# Fitting an antibody to the Sm domain of Gem-associated protein 7

This site on the Sm domain of mouse Gem-associated protein 7 poses a mixed chemical problem. Nonpolar side chains lie among backbone groups, glutamines and charged residues, so a binder must cover greasy surface without stranding polar atoms away from water.

Target sequence: RYLRSLLAMVGHPVSFTLHEGVHVTAQFGATDLDVANFYVSQLQTPIGVQAEALLRCSDIISYSFKL

Starting antibody Fv: VH: QVQLVQSGAEVKKPGSSVKVSCKASGGNFRLFTFSWVRQAPGQGLEYLGEVWLIFGTLNYNKKFKGRVTITADKSTSTAYMELSSLRSEDTAVYYCARVGLGGDGSDALKAYWGQGTMVTVSS VL: DVVMTQSPLSLPVTLGQPASISCRSSQSLVSSVGDTYLNWFQQRPGQSPRRLIYKASNRDSGVPDRFSGSGSGTDFTLKISRVEAEDVGVYYCMQTISVPRTFGQGTKLEIK

Here is the predicted structure of the unmutated complex.
């Protein structure tokens, strides 16, 4: 199902569009059972790299995986 | 359009703490990072740490061994940097800087700096 | 920590002439997705620093096009095509690939 598809993406590149058109990319690490949070690594932002981050679903407009 | 106004100069004794404020006006406060940088008289720039407001992430320069505490108050659009256990070597101008994460706005990636806060540590 | 080394540390320039400032890093500033995390800052006398260039080559809004950044991996250059009197100040490079973010020592640009 949807959650199973997300779990298969562990370790794959993921892109996020946040509010106001903010775009970041990272490596997908995990999500919780309700898909309320995304745990990622190597978060690439316009201003710097963050080794690890937790992105809340409420901050995310959309996301996509690169296969 | 975005302005950062820092609290006024302070004179402190060794061993005490200082808390510098940085009030932002304009822009979407949630989408900013706030960085703290200092400059000792006649010296270069030194990174203290930063807060990434949308992610709730704090990064600190380990050189300061936990003496730096960075916080932010969304309701007042104000970031804070507290430096504890002050030494004479901490005499410097302390700057806050705001950098946007990107987006569609005209100042989305622009960096803004506060006017600086002189902190003098002397007996 | 990533060490950032600038040269020259002092740069006297004649008005209207080009200027070039070099910055080297102790390790690559290129991320796993190919972005280069090198910024350039200007600090005019008595003023706060101002970002000129982000991600090695992108000018901030409001920065004159006489400023340009270039470089690869560990070697970076800030160029000013025609130096103006308002360009006097100290220029710093800074990396944001890792924590702590680190600055070069600064290059003082003066009109001779």
């Amino acid at each position: 199902r949807y959650l199973r598809s997300l779990l298969a993406m562990v370790g794959h590149p993921v892109s996020f569009t946040l509010h106001e058109g903010v775009h970041v990319t990272a490596q997908f690490g995990a999500t919780d059972l309700d898909v309320a949070n995304f745990y990622v690594s190597q978060l690439q932002t316009p201003i710097g790299v963050q080794a690890e981050a937790l992105l809340r679903c409420s901050d995310i407009i959309s996301y996509s995986f690169k296969l | 359009q975005v302005q950062l106004v820092q609290s006024g100069a302070e004179v402190k004794k060794p061993g005490s703490s200082v808390k510098v404020s940085c009030k932002a006006s304009g822009g979407n406060f949630r989408l900013f990072t706030f960085s703290w940088v200092r400059q000792a008289p006649g010296q270069g720039l030194e990174y203290l740490g930063e807060v990434w407001l949308i992610f709730g992430t704090l990064n600190y320069n380990k050189k300061f061994k936990g003496r730096v505490t960075i916080t932010a108050d969304k309701s007042t659009s104000t970031a804070y940097m507290e430096l504890s256990s002050l030494r004479s070597e901490d005499t410097a101008v302390y700057y806050c800087a705001r950098v946007g994460l990107g987006g569609d706005g005209s100042d989305a990636l622009k960096a803004y700096w506060g006017q600086g806060t002189m902190v003098t540590v002397s007996s | 920590d990533v060490v950032m080394t600038q040269s020259p540390l002092s740069l006297p320039v004649t008005l209207g002439q080009p200027a070039s400032i070099s910055c080297r890093s102790s390790q690559s500033l290129v991320s796993s997705v190919g972005d280069t995390y090198l910024n350039w800052f200007q600090q005019r006398p008595g003023q706060s620093p101002r970002r000129l260039i982000y991600k090695a080559s992108n000018r901030d809004s409001g920065v004159p096009d006489r400023f340009s950044g270039s470089g690869s991996g560990t070697d970076f250059t800030l160029k000013i095509s025609r130096v103006e009197a308002e360009d006097v100040g100290v220029y710093y490079c800074m990396q944001t690939i890792s924590v702590p973010r680190t600055f070069g020592q600064g290059t003082k640009l003066e009109i001779k």

Every structure here is modelled, and every verdict on binding is computed from the modelled interface rather than measured. Numbering is sequential along each chain, not by an antibody scheme. Binder residues carry VH or VL, and unprefixed residues are the target's. Each variant is made from and compared with the working design, the best so far, and its substitutions are kept only where stated.

## The surface around target Ile47 and Val49

Q: What follows from VH Leu101→Trp with VL Lys55→Thr?

A: Predicted binding is reduced. The indole keeps leucine's contacts with Val22 and Ile47 and adds Leu18, Val24 and Thr45, while VL Thr55 still meets Pro46. However, VH Thr33 leaves Ile47 and VH Leu109 leaves Pro46. The ring may displace its neighbours, though either substitution could be responsible.

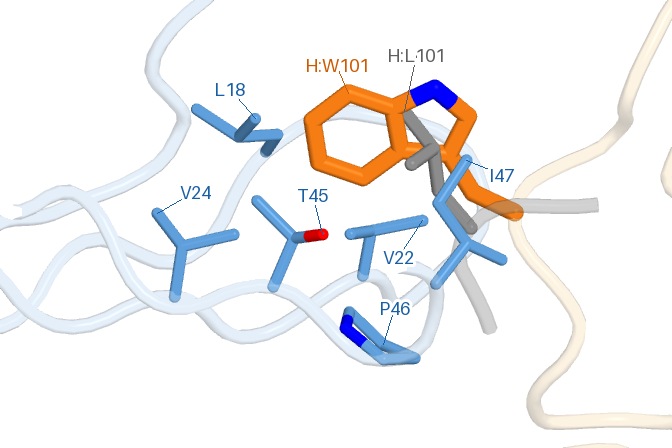
VH Leu101→Trp, with the old side chain gray, the new one orange, and target residues including Val22 and Ile47 blue. These views use one predicted model apiece and draw its polar contacts as dashes; a bond that most other predictions lack is treated as absent in the text.

Q: How does VH Ile54→Leu with VL Thr96→Val fare?

A: Predicted binding is essentially unchanged. VH Leu54 stays against Asp59 but loses Leu18. Lacking a hydroxyl, VL Val96 trades a hydrogen bond to the Ile47 backbone for contact with Gly48, while its main-chain bond to Val49 survives.

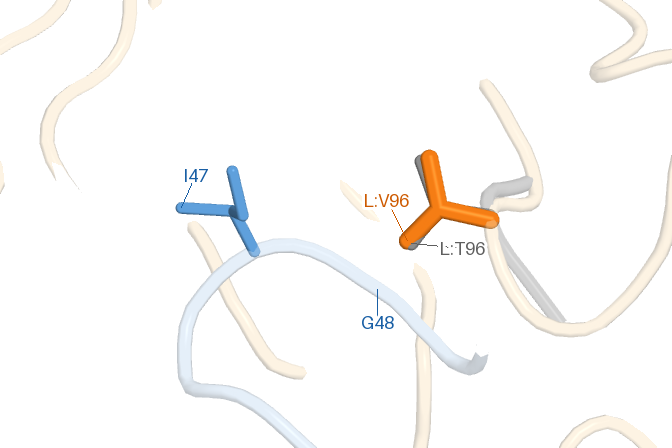
VL Thr96→Val beside target Ile47 and Gly48.

Q: What about VH Arg30→Thr with VL Lys55→Ile?

A: The pair is computed to be neutral. Removing the arginine gives up a salt bridge to Asp59 but also takes a positive charge away from Arg56, effects that may cancel. VL Ile55 rests on Pro46 as lysine does.

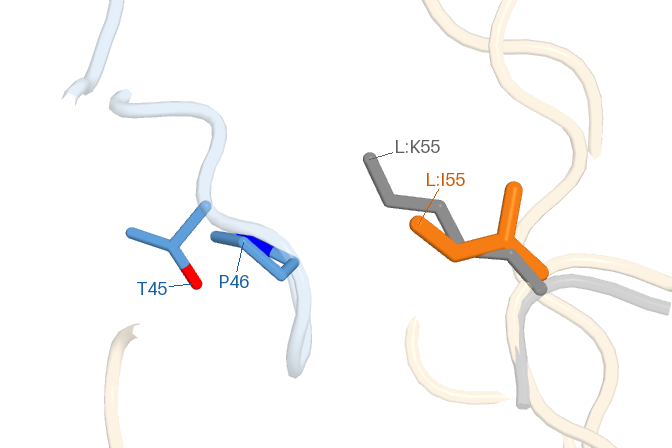
VL Lys55→Ile near target Thr45 and Pro46.

Q: What do VL Thr96→Arg and VL Ile97→Phe do together?

A: The variant is predicted to bind about as tightly. VL Arg96 preserves the hydrogen bonds to the backbone of Ile47 and Val49, and VL Phe97, despite its size, still only grazes Val49.

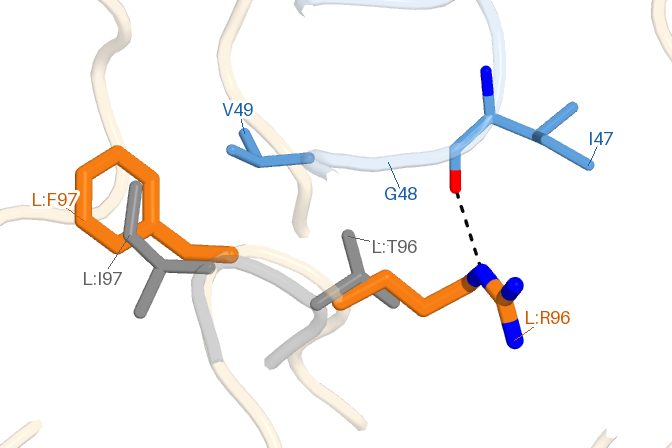
VL Thr96→Arg and VL Ile97→Phe along target Ile47, Gly48 and Val49.

Q: How does VH Thr57→Leu with VL Ile97→Leu compare?

A: It is about level by the score. The leucines settle against Gln50 and Val49 respectively, where the old residues hardly reach. Losses elsewhere, including the hydrogen bond from VH Asn28 to Glu20, may offset this packing.

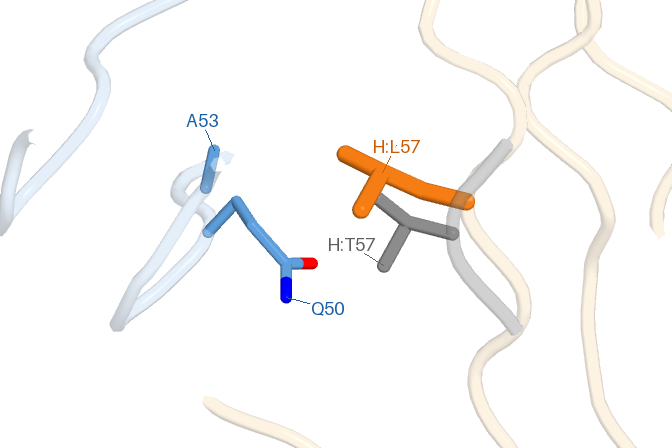
VH Thr57→Leu near target Gln50 and Ala53.

Q: What comes of VH Val99→Ala with VL Ile97→Trp?

A: Predicted binding stays about the same. The small alanine still reaches Ile47 and the tryptophan lies against Val49, but VL contacts with Gln44 and Pro46 drop away.

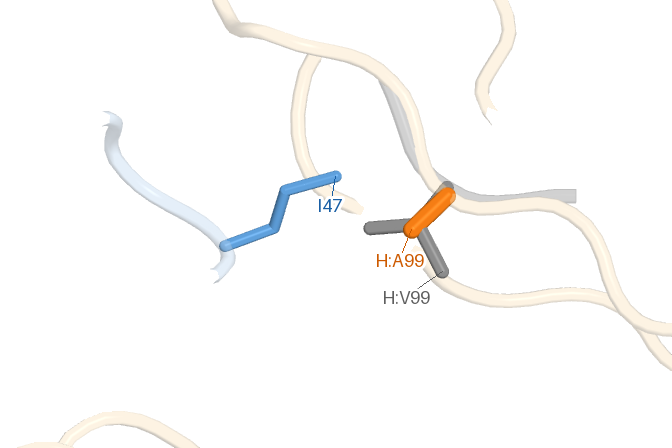
VH Val99→Ala beside target Ile47.

Q: What is the effect of VH Gly56→Ser with VL Thr96→Lys?

A: Predicted binding is slightly improved, and both substitutions enter the working design. The serine hydrogen-bonds to Arg56, where glycine has no stable contact. The lysine keeps the bonds to the Ile47 and Val49 backbone and also presses against Ile47, plausibly through its long hydrocarbon stem. Either or both could supply the gain.

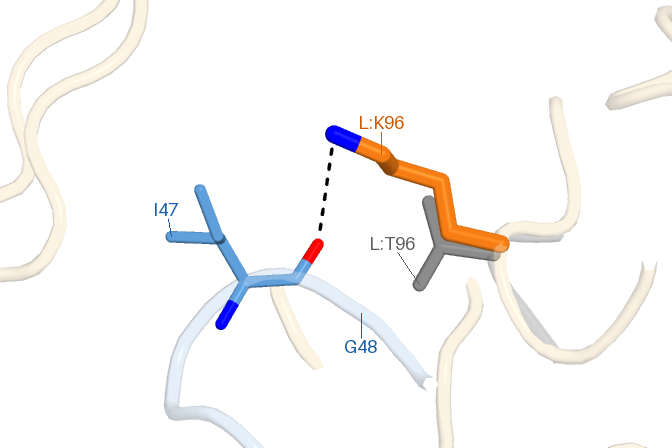
VL Thr96→Lys beside target Ile47 and Gly48.

## CDR-L1 and CDR-H2 against the target's strands

Q: What does VL Ser31→Leu do by itself?

A: This variant is predicted to bind more tightly and becomes the working design. A hydrogen bond to Gln44 gives way to packing against Gln44 and Val49. Water competes for surface hydrogen bonds, so covering nonpolar atoms here is probably worth more.

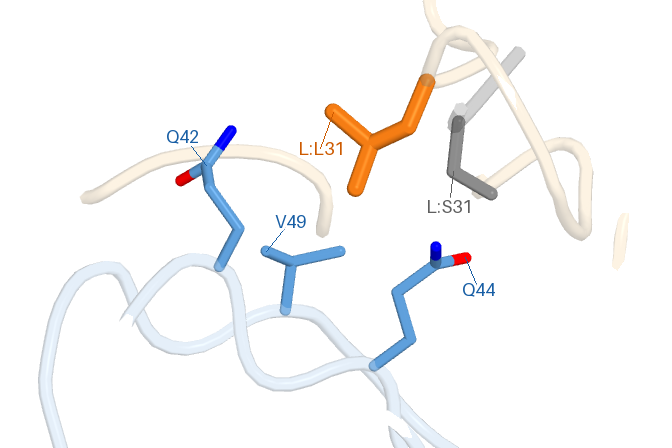
VL Ser31→Leu among target Gln42, Gln44 and Val49.

Q: How does VH Ser56→Asn with VL Gly34→His turn out?

A: Predicted binding is roughly unchanged. Neither new residue holds a lasting contact, and the serine's bond to Arg56 disappears. That bond may be worth little, or new ones, such as VH Trp52 to Gln50, may compensate.

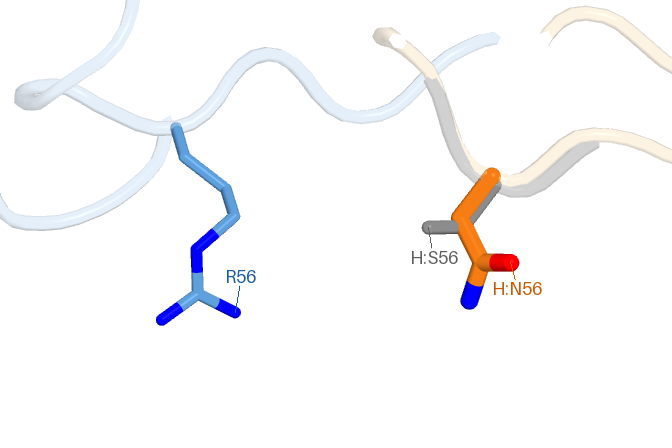
VH Ser56→Asn near target Arg56.

Q: What happens with VH Phe55→Ile?

A: The substitution is computed to be unfavorable. Isoleucine retains Leu43 and Leu55, gains Gln50 and Ala53, and forms a main-chain bond with Leu54, but loses Leu18 and Thr45. The broad, flat ring probably fills this largely nonpolar patch better than a short, branched chain.

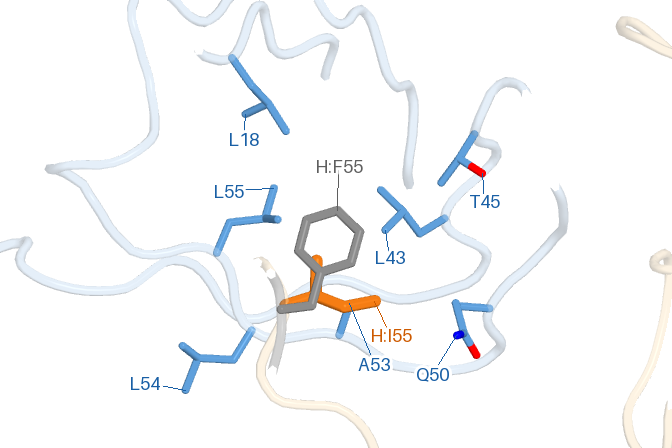
VH Phe55→Ile amid target residues including Leu18, Leu43, Thr45 and Leu55.

Q: And VL Ile97→Tyr?

A: It makes little difference to predicted binding. Like isoleucine, tyrosine only brushes Val49, which suggests that its ring adds little buried surface.

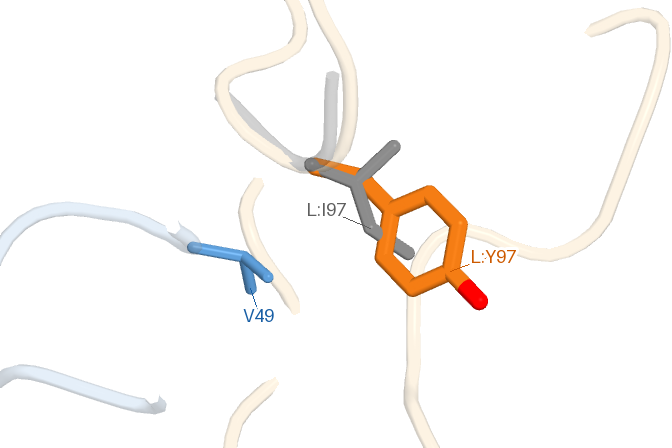
VL Ile97→Tyr near target Val49.

Q: What results from VH Trp52→Ser with VH Val99→Phe?

A: The variant is predicted to bind more weakly. The indole spans Thr45, Ile47, Gly48 and Gln50, whereas serine keeps no firm contact. VH Phe99 simply meets Ile47 as valine does. Lost coverage is a likely cause, though the pairing leaves this unproven.

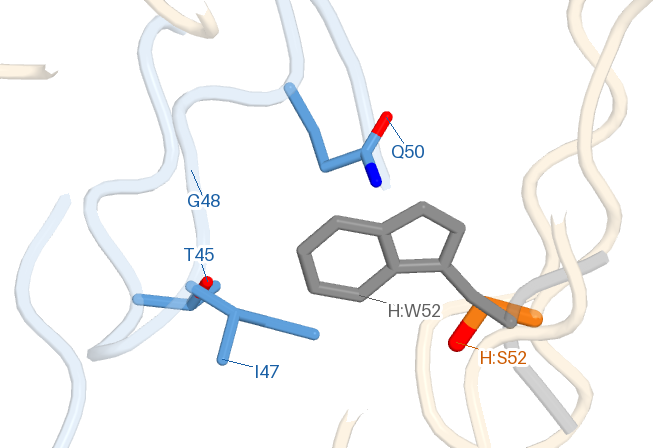
VH Trp52→Ser facing target Thr45, Ile47, Gly48 and Gln50.

Q: Where does VH Ile54→Trp with VL Ile97→Tyr stand?

A: By the score, it roughly ties the working design. The tryptophan extends from Asp59 to Leu18, His19 and Glu20, while the tyrosine skims Gln42 and Val49. Meanwhile VH Asn28 loses its bond to Glu20 and VL Leu31 leaves Val49, perhaps cancelling the added coverage.

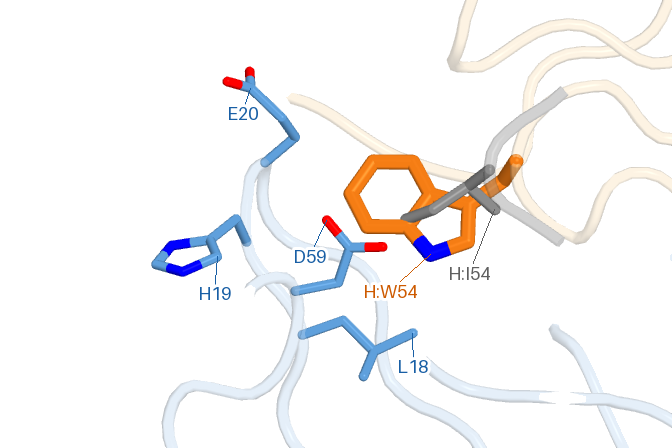
VH Ile54→Trp near target Leu18, His19, Glu20 and Asp59.

## CDR-L3 along the target's backbone

Q: What does VL Lys96→Val do alone?

A: Predicted binding is reduced. Valine keeps the main-chain bond to Val49 and touches Gly48, but neither hydrogen-bonds to Ile47 nor lies against it. Lysine's combination of reach and a donor group appears to suit this spot.

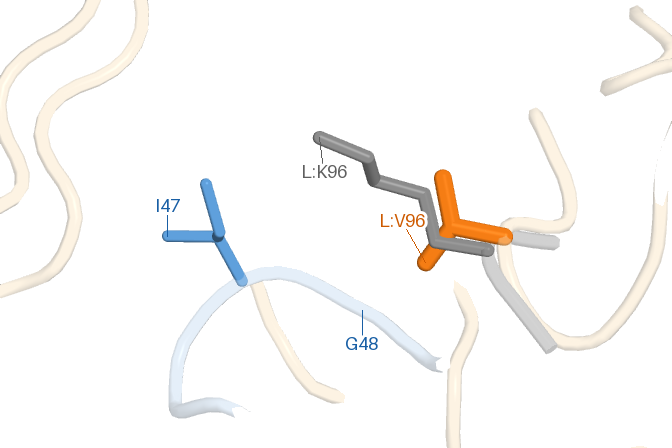
VL Lys96→Val beside target Ile47 and Gly48.

Q: How does VL Arg101→Met fare?

A: It is computed to be about neutral. Methionine cannot replace arginine's hydrogen bond to the Val49 backbone and finds no other stable contact, and VL Lys96 stops packing against Ile47. New CDR-H2 contacts with Gln50, Ala53 and Arg56 may make up the difference.

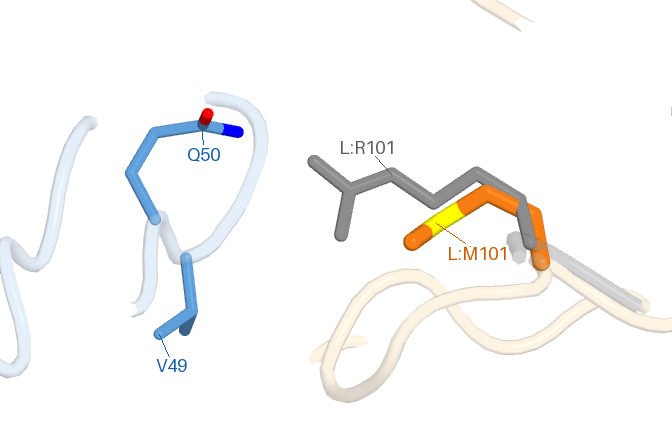
VL Arg101→Met near target Val49 and Gln50.

## The VH loops between target Glu20 and Gln50

Q: What follows from VH Leu31→Asn with VH Leu101→Ile?

A: Predicted binding is effectively unchanged. The asparagine replaces packing against Glu20 and Val22 with a hydrogen bond to Glu20. The isoleucine holds Val22 and Ile47 but not Thr45, and VH Arg30 switches its salt bridge from Asp59 to Glu20. These look like even trades overall.

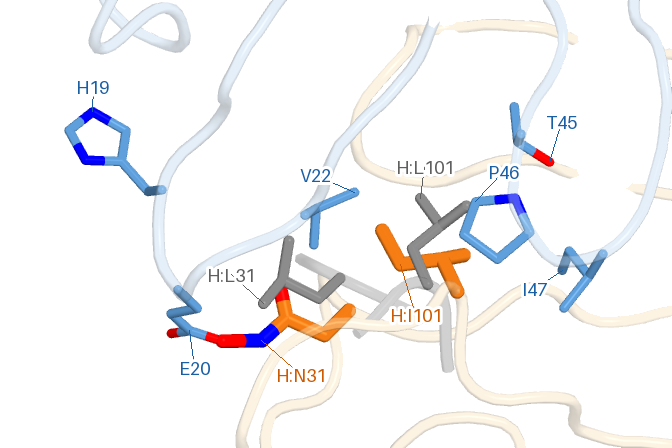
VH Leu101→Ile and VH Leu31→Asn with target residues including Glu20, Val22, Thr45 and Ile47.

Q: What is the effect of VH Trp52→His?

A: The variant is inferior by the score. Histidine touches and hydrogen-bonds to Gln50 but gives up Thr45, Ile47 and Gly48. In this setting, the polar bond apparently does not repay the smaller ring's lost coverage.

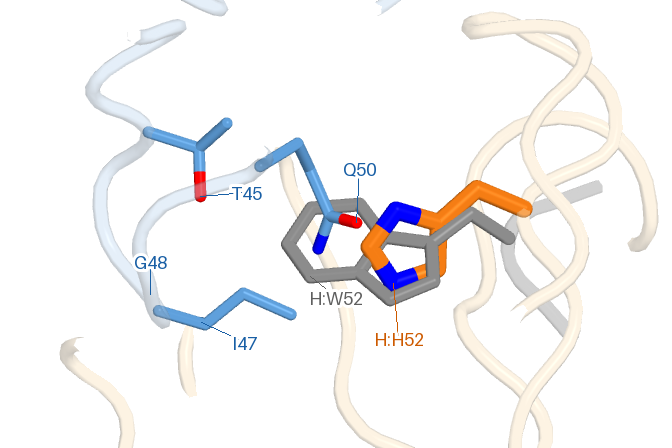
VH Trp52→His facing target Thr45, Ile47, Gly48 and Gln50.

Q: What about VH Asn28→Arg with VL Lys96→Ser?

A: Weaker binding is predicted. The arginine turns a hydrogen bond with Glu20 into a salt bridge, and the serine keeps the bonds to the target backbone but no longer packs against Ile47. VH Trp52 also loses Gly48 and Gln50. Lost packing may outweigh the charge pair, but neither substitution is isolated.

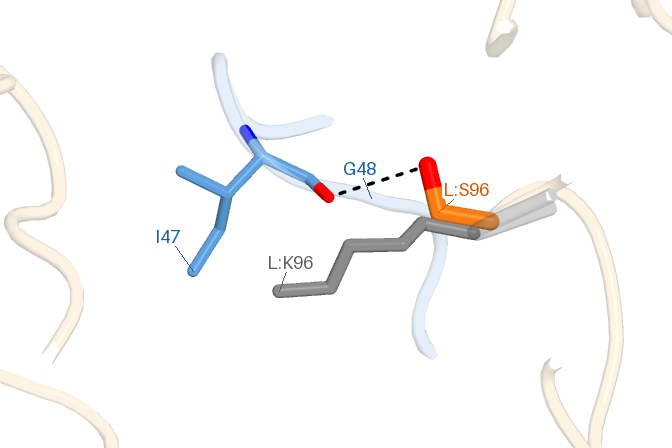
VL Lys96→Ser beside target Ile47 and Gly48.

Q: What comes of VH Trp52→His with VH Gly100→Asn?

A: Predicted binding is improved, and both substitutions are kept. Histidine again trades broad packing for a hydrogen bond to Gln50. VH Asn100 has no lasting target contact, where glycine just brushes Ile47. VH Phe55 shifts from Leu18 and Leu55 to Val24, and both it and VH Ser56 bond to the Leu54 backbone. Since histidine alone is computed to be unfavorable, the asparagine makes the difference in this pairing. Its own contacts do not explain why, though it may reshape the loops.

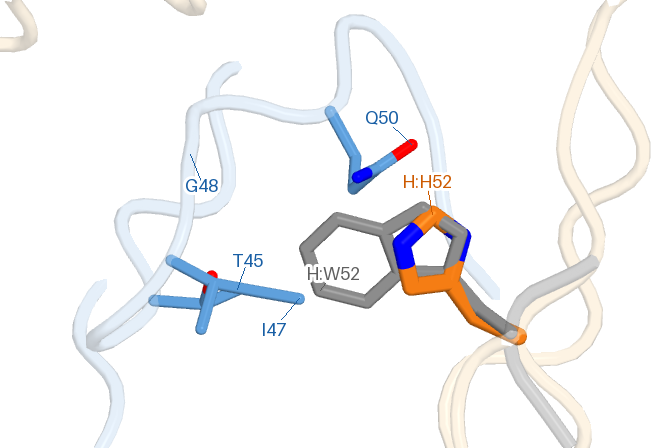
VH Trp52→His with target Thr45, Ile47, Gly48 and Gln50.

## The whole interface

The best design overall carries VH Trp52→His, VH Gly56→Ser, VH Gly100→Asn, VL Ser31→Leu and VL Thr96→Lys. It is predicted to bind far more tightly than the starting antibody, with moderate confidence in the modelled interface.

Final design: VH: QVQLVQSGAEVKKPGSSVKVSCKASGGNFRLFTFSWVRQAPGQGLEYLGEVHLIFSTLNYNKKFKGRVTITADKSTSTAYMELSSLRSEDTAVYYCARVNLGGDGSDALKAYWGQGTMVTVSS VL: DVVMTQSPLSLPVTLGQPASISCRSSQSLVLSVGDTYLNWFQQRPGQSPRRLIYKASNRDSGVPDRFSGSGSGTDFTLKISRVEAEDVGVYYCMQKISVPRTFGQGTKLEIK

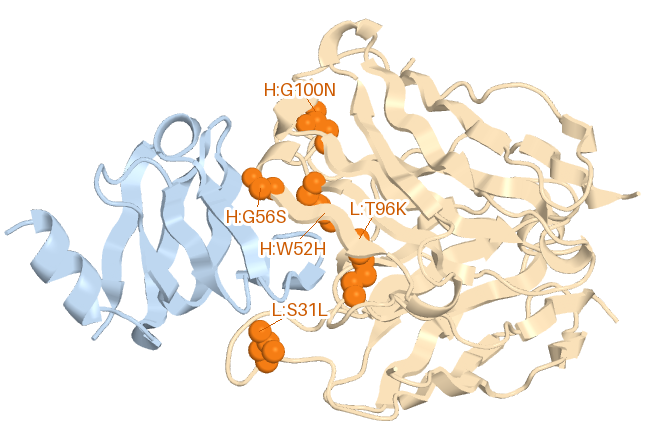
The final complex, with the target pale blue, the binder pale orange, and side chains that differ from the start as orange spheres.

The predictions favor a binder that surrounds Ile47 with packing side chains while satisfying the nearby backbone. VH Thr33, VH Val99, VH Leu101 and VL Tyr37 provide that cover, and VL position 96 does best with lysine, which both packs and donates a hydrogen bond. VL position 31 prefers nonpolar leucine over serine against Gln44 and Val49, and VH position 55 prefers an aromatic ring beside Leu43 and Thr45. VH position 52 calls for either tryptophan's broad face or a histidine bonded to Gln50 and accompanied by VH Asn100.

The predictions argue against shortening VL Lys96, replacing VH Phe55 with isoleucine, or shrinking VH Trp52 on its own. Less certainly, they disfavor tryptophan at VH position 101. Larger rings at VL position 97 and VH position 54 bring no computed gain in the variants tried, so any added contact is best weighed against what the neighbouring residues lose.